# Reviewing a nanobody interface with Desor_3215

A lone tryptophan, set between two glutamates on a helix, marks the site examined here on the UPF0291 protein Desor_3215 from Eubacteriales. All structures and effects on binding below came from computational prediction, not from measurement.

Target sequence: MSISPIKLFIERINELSRKQRSIGLEEWEHAEQEALRQEYLTYIREQVKVSLSTMQAEESSPLQ

Starting nanobody: EVQLVESGGGLVKPGGSLRLSCAASGRTLSILLMAWFRQAPGKEREFVSAIYRSGSTHYADSVKGRFTISRDNAKNSLYLQMNSLRAEDTAVYYCAALALANRGGRLVLRYYWGQGTLVTVSS

Predicted starting complex, target first:
């Protein structure tokens, strides 16, 4: 259906992290890294919420 | 494709103020960050400020407390309020955006740049 950008964000985040450990980042590259990190964390939070809601619904058994 | 057009540059005396605007147009999947850069004659382009999609901001140390970045999502516009201007703020100011684009069915992260607006701070 829709193309997910998450793999693209991970690849770019990893690339910037390798550069940071080697020669360092320019200030604008720090800003790019932060923007991508925010997008990645938003995606992860949404995946966790969906998983927890599914588990909570399944544990609403008659034993309550 | 995103197009960025800056405006609001001009000549101002030290201690004065200017407000820069950047109008964004065109189509994109998502803008992750918008930013201002500047380039003084004979120097490399330098980062000034950014605003993230979350609304949080980042400023270069040289402009903290004097410049304020903001965005109006309804107008697809980016602003830079510049106060207490100094001679060293003289530069061409560029609007930039980091966005997702669809290039031939493939997602890419792409930087878009405006043509720049000149700010001159002089007596």
């Amino acid at each position: 259906m829709s193309i997910s950008p998450i793999k693209l964000f991970i690849e770019r985040i990893n690339e910037l992290s390798r550069k940071q450990r080697s020669i360092g980042l320019e200030e604008w590259e720090h800003a790019e890294q932060e923007a991508l990190r925010q997008e990645y964390l938003t995606y992860i939070r949404e995946q966790v919420k969906v998983s927890l809601s599914t588990m909570q619904a399944e544990e609403s058994s008659p034993l309550q | 494709e995103v197009q960025l057009v800056e405006s609001g540059g001009g000549l101002v005396k030290p201690g004065g103020s200017l407000r820069l605007s950047c109008a964004a147009s065109g189509r994109t999947l998502s803008i992750l960050l918008m930013a201002w850069f500047r380039q003084a004659p004979g120097k490399e382009r330098e980062f000034v400020s950014a605003i993230y999609r979350s609304g949080s901001t980042h400023y270069a140390d040289s402009v903290k407390g004097r410049f304020t970045i903001s965005r109006d999502n309804a107008k697809n516009s980016l602003y830079l309020q510049m106060n207490s201007l100094r001679a060293e703020d003289t530069a061409v100011y560029y609007c930039a955006a980091l966005a997702l684009a669809n290039r031939g069915g493939r997602l890419v992260l792409r930087y878009y740049w405006g043509q720049g607006t000149l700010v001159t701070v002089s007596s």

Residues are numbered sequentially along each chain, not by an antibody scheme. Initially, the target's W28 lay against the binder's framework residues F37 and F47 and against Y111 of CDR3. CDR2 followed the same target helix from E27 to E39, CDR1 met F9, A35 and E39, and CDR3 leucines covered a largely nonpolar patch including I3, P5, L8, F9 and L36. Each variant was built on, and compared with, the best design so far, called the template.

## L32H

Predicted binding was weaker with L32H in CDR1. The leucine had rested against the target's F9 and E39, and the variant could not be placed reliably. A more polar ring may be a poorer partner for F9.

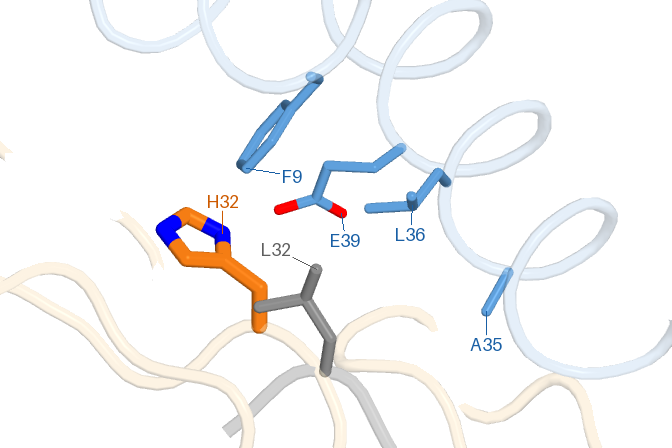
L32H beside target F9, A35, L36 and E39, with the old side chain gray, the new one orange and target residues blue. Each close-up shows one of several predicted models, with close polar atoms joined by dashes; the text counts only contacts that most of the models share.

## G105Y and L109S

Together, G105Y and L109S in CDR3 were predicted to weaken binding greatly. G105 had only grazed the target's I3, whereas L109 had nestled among L8, F9, R12 and L36. No dependable pose emerged. Losing that nonpolar cover to a small serine is a plausible cause, though the tyrosine may have contributed.

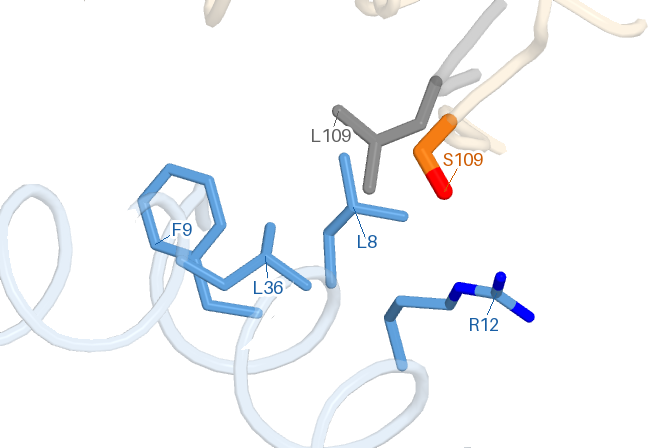
L109S with target L8, F9, R12 and L36.

## L33K and L100R

With L33K in CDR1 and L100R in CDR3, predicted binding was much weaker. L33 had contacted the target's A35, and L100 its P5 and F9. The new arrangement was uncertain, but both changes brought charge to nonpolar surfaces, where shedding water would probably be costly.

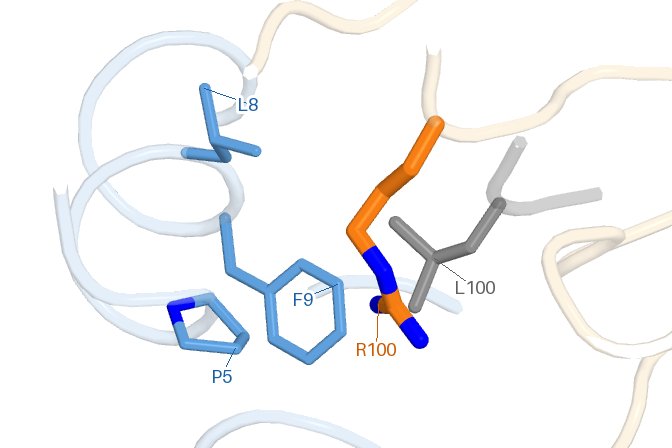
L100R with target P5, L8 and F9.

## L33H and S56L

Pairing L33H with S56L in CDR2 was predicted to weaken binding. Leucine cannot reproduce the hydroxyl of S56, a residue that had hydrogen-bonded to the target's Q38, and histidine may suit the target's A35 less well than leucine. Without a trustworthy pose, neither explanation could be preferred.

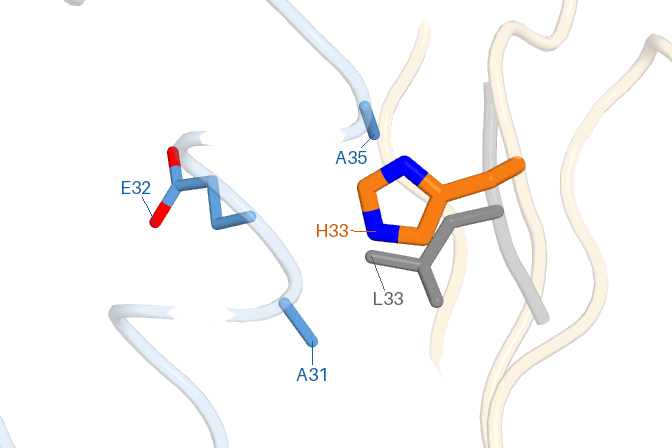
L33H with target A31, E32 and A35.

## H58R

H58R in CDR2 was predicted to strengthen binding and entered the template. Histidine had hydrogen-bonded to the target's E27; arginine formed a salt bridge with it and also lay against A31. The binder's Y52 gained a hydrogen bond to the A31 backbone. Arginine's length and positive charge appeared well matched to an acid beside a small nonpolar residue.

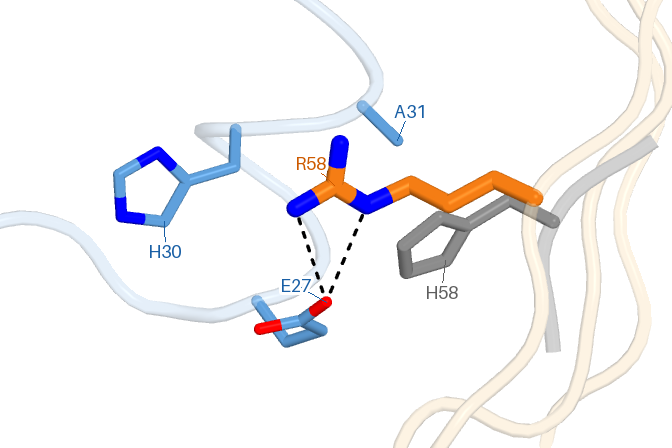
H58R with target E27, H30 and A31.

## L32Y and Y52K

Predicted binding became far weaker with L32Y and Y52K. In CDR2, Y52 had spread across the target's A31, E34, A35 and Q38, besides making its backbone hydrogen bond. Lysine probably could not replace that broad ring, and tyrosine at 32 may have crowded the target's F9, but the variant's placement was unresolved.

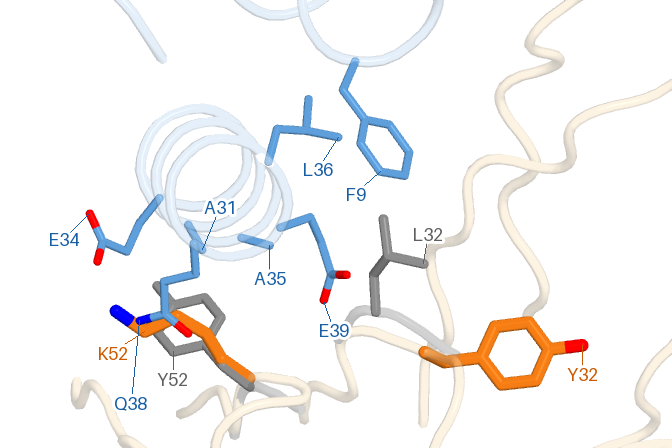
Y52K and L32Y, laid onto the earlier design's pose, with target F9, A31, E34, A35, L36, Q38 and E39.

## L109F

On its own, L109F was predicted to weaken binding. In this template the leucine touched the target's L8, R12 and L36. Phenylalanine kept these and added F9, while the binder's R53 gained packing against E39. The contacts did not explain the loss, a reminder that touching more need not mean fitting better.

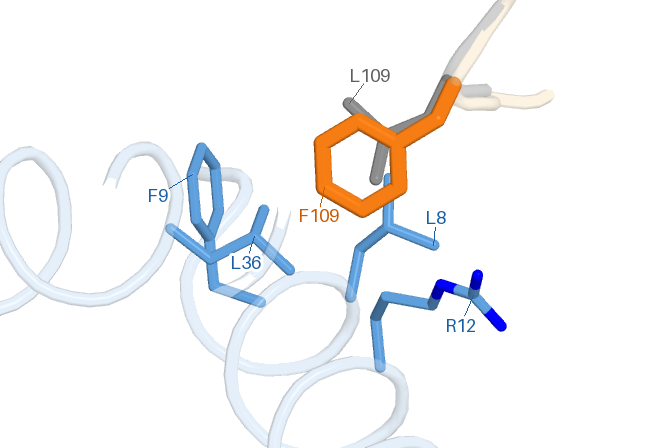
L109F with target L8, F9, R12 and L36.

## R58H and L107I

The reversal R58H, combined with L107I in CDR3, made predicted binding much weaker and left the pose uncertain. It removed the arginine that paired with the target's E27 and reshaped the side chain covering I3 and P5. The drop seemed larger than the earlier gain at 58, suggesting that isoleucine's branching also carried a cost.

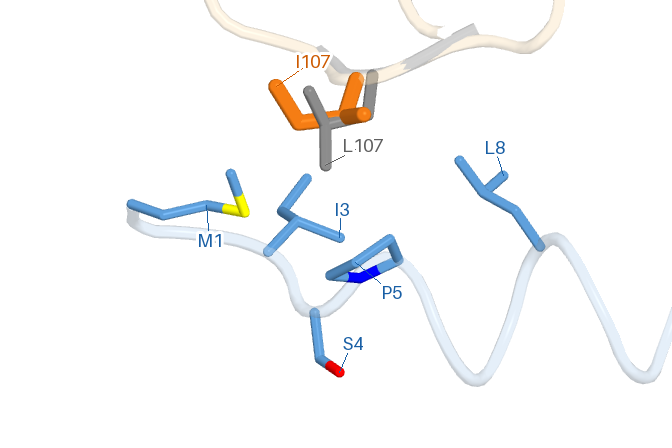
L107I with target M1, I3, S4, P5 and L8.

## L29S and Y111W

Predicted binding was stronger with L29S and Y111W, and both were carried forward. Position 29 in CDR1 had no consistent target contact before or after. W111 kept tyrosine's contact with the target's W28 and a hydrogen bond to E32, although it no longer packed against E32; the binder's R53 gained packing on E39. The larger ring may suit W28 better, but an indirect effect of S29 could not be excluded.

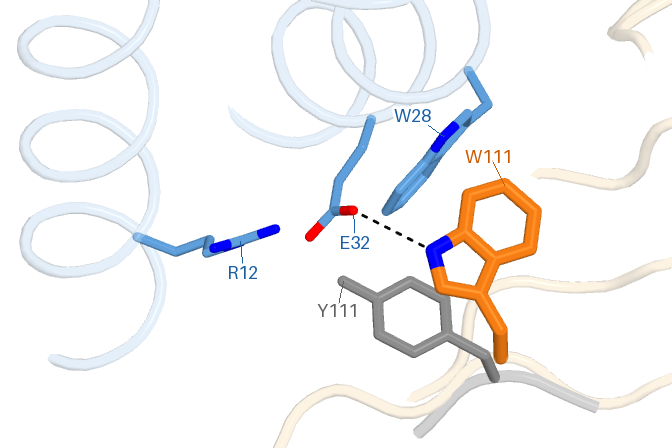
Y111W with target R12, W28 and E32.

## R58W

R58W was predicted to weaken binding. Arginine had formed a salt bridge to the target's E27 and, in this template, touched both H30 and A31. Tryptophan merely leaned on E27, and the binder's Y52 lost its backbone hydrogen bond. Bulk was apparently no substitute for charge and flexible reach.

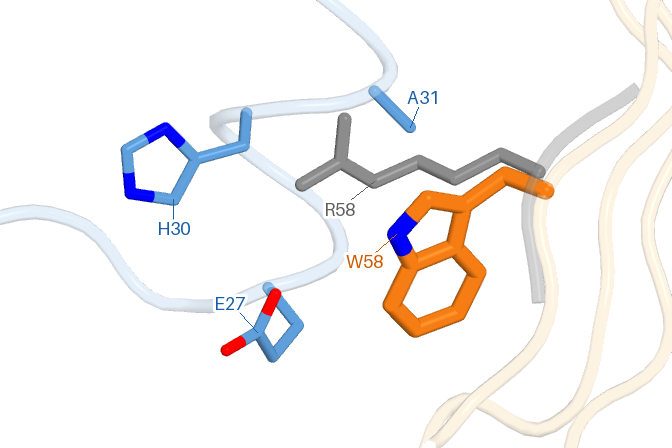
R58W with target E27, H30 and A31.

## R53Q

The single change R53Q in CDR2 left predicted binding far weaker. Arginine had lain along the target's E39 and formed a salt bridge with it, whereas the shorter, neutral glutamine hardly reached it. This pointed to the charge pair as a major support of the interface.

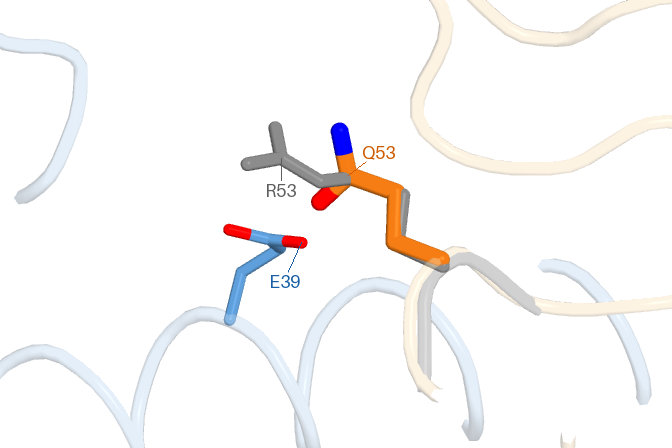
R53Q with target E39.

## R58N and V108I

R58N with V108I was predicted to weaken binding. Asparagine made no lasting target contact, giving up E27, H30 and A31, while either residue at 108 in CDR3 only brushed L8. The binder's F47 and Y52 also lost their hold on A31. A new backbone hydrogen bond between F47 and the target's E27, and W111 packing on E32, evidently did not compensate. Position 58 was the likelier cause.

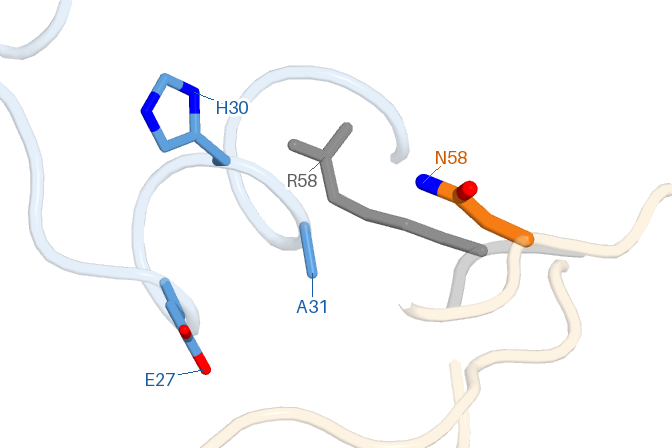
R58N with target E27, H30 and A31.

## Y52R and L109V

Much weaker predicted binding followed Y52R and L109V, with no reliable model of the complex. Arginine replaced the ring lying over the target's A31 and A35, and valine shortened the side chain reaching L8, R12 and L36. Either could have loosened the fit.

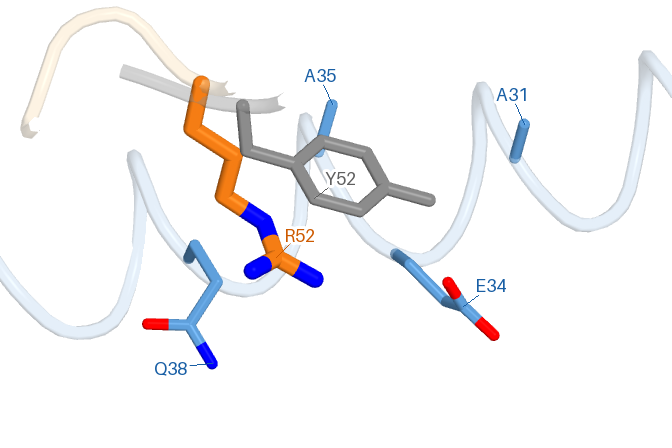
Y52R with target A31, E34, A35 and Q38.

## L33Y

L33Y was predicted to weaken binding sharply. Tyrosine kept the contact with the target's A35, added packing on E32 and hydrogen-bonded to its backbone. However, the binder's W111 lost both W28 and its hydrogen bond to E32, and the binder's D61 came near the like-charged E27. The ring seemed to gain local contacts at the expense of more valuable ones.

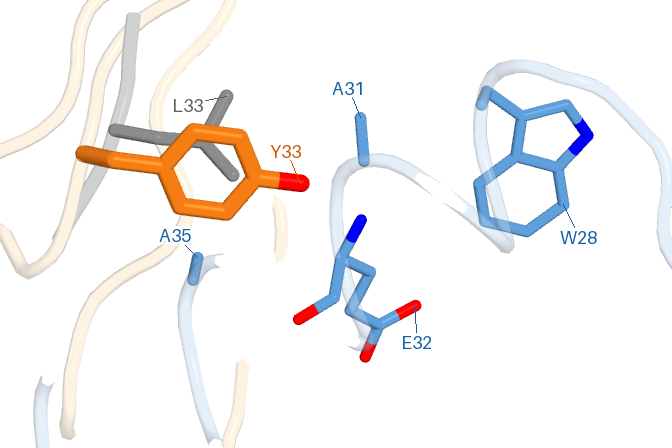
L33Y with target W28, A31, E32 and A35.

## L33V and L100W

Predicted binding was far weaker for L33V with L100W. No pose was convincing, so the reasons remained tentative: valine may have fallen short of the target's A35, or tryptophan may have been too large beside P5 and F9.

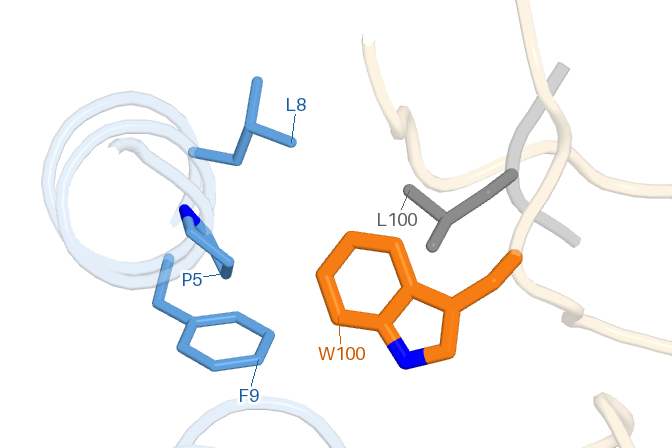
L100W with target P5, L8 and F9.

## S56D and L109K

Combining S56D and L109K was predicted to weaken binding substantially. Aspartate preserved the hydrogen bond to the target's Q38. Lysine left L8 and L36 and formed a salt bridge with E32, but sat against the positively charged R12. The pose shifted, and the binder's W111 lost its hydrogen bond to E32. These disruptions implicated lysine, although it was not tested alone.

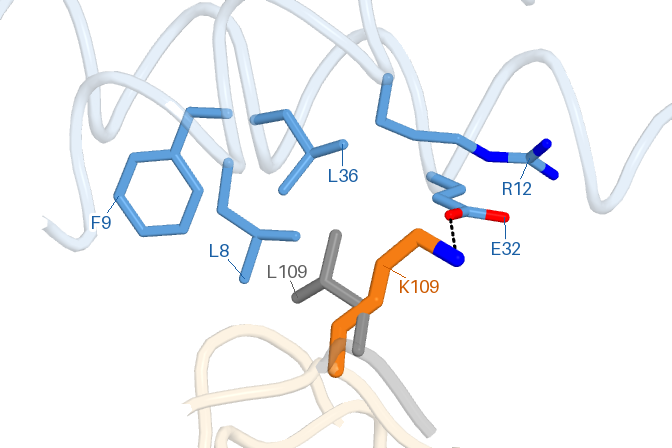
L109K with target L8, F9, R12, E32 and L36.

## L33M and L100V

L33M and L100V were together predicted to strengthen binding, and both were kept. Methionine retained the target's A35 and extended to A31, while valine preserved the contacts with P5 and F9. A slim, flexible chain may fit over these alanines without disturbing its neighbors, but the gain could not be assigned to either change.

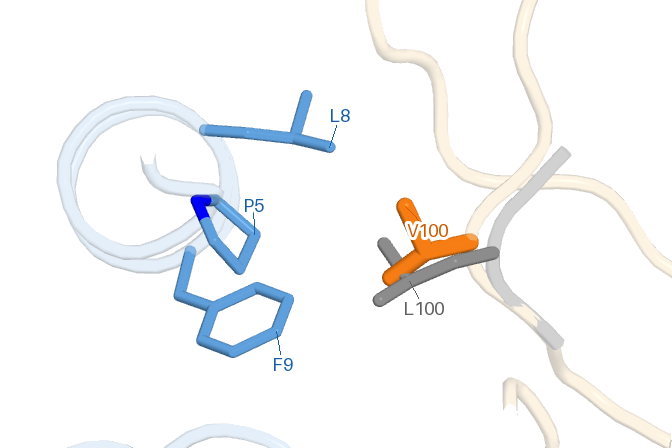
L100V with target P5, L8 and F9.

## The resulting design

The best design carried L29S, L33M, H58R, L100V and Y111W. Its interface was modelled with confidence, and its predicted binding was much stronger than that of the starting nanobody.

Final sequence: EVQLVESGGGLVKPGGSLRLSCAASGRTSSILMMAWFRQAPGKEREFVSAIYRSGSTRYADSVKGRFTISRDNAKNSLYLQMNSLRAEDTAVYYCAALAVANRGGRLVLRWYWGQGTLVTVSS

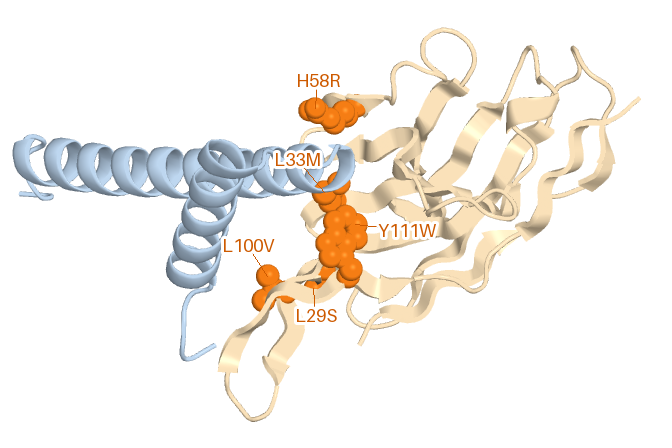
The whole final complex, with the target pale blue, the binder pale orange and side chains that differ from the start as orange spheres.

## What the target wants from a binder

The predictions favored arginines at binder positions 53 and 58, paired with the target's E39 and E27; single changes supported both. Between them, the binder's Y52 covered the helix, and S54 and S56 hydrogen-bonded to Q38. Aromatic side chains at binder positions 37, 47 and 111 met W28, with tryptophan at 111 also hydrogen-bonding to E32.

Elsewhere, the favored binder side chains were nonpolar and moderate in size: leucine at 32, 107 and 109, and methionine at 33 together with valine at 100. The predictions argued against giving up either arginine, and against histidine at 32, tyrosine at 33 or phenylalanine at 109. Paired changes also cautioned, less conclusively, against replacing Y52, shortening L109, enlarging position 100, or putting positive charge at 33, 100 or 109.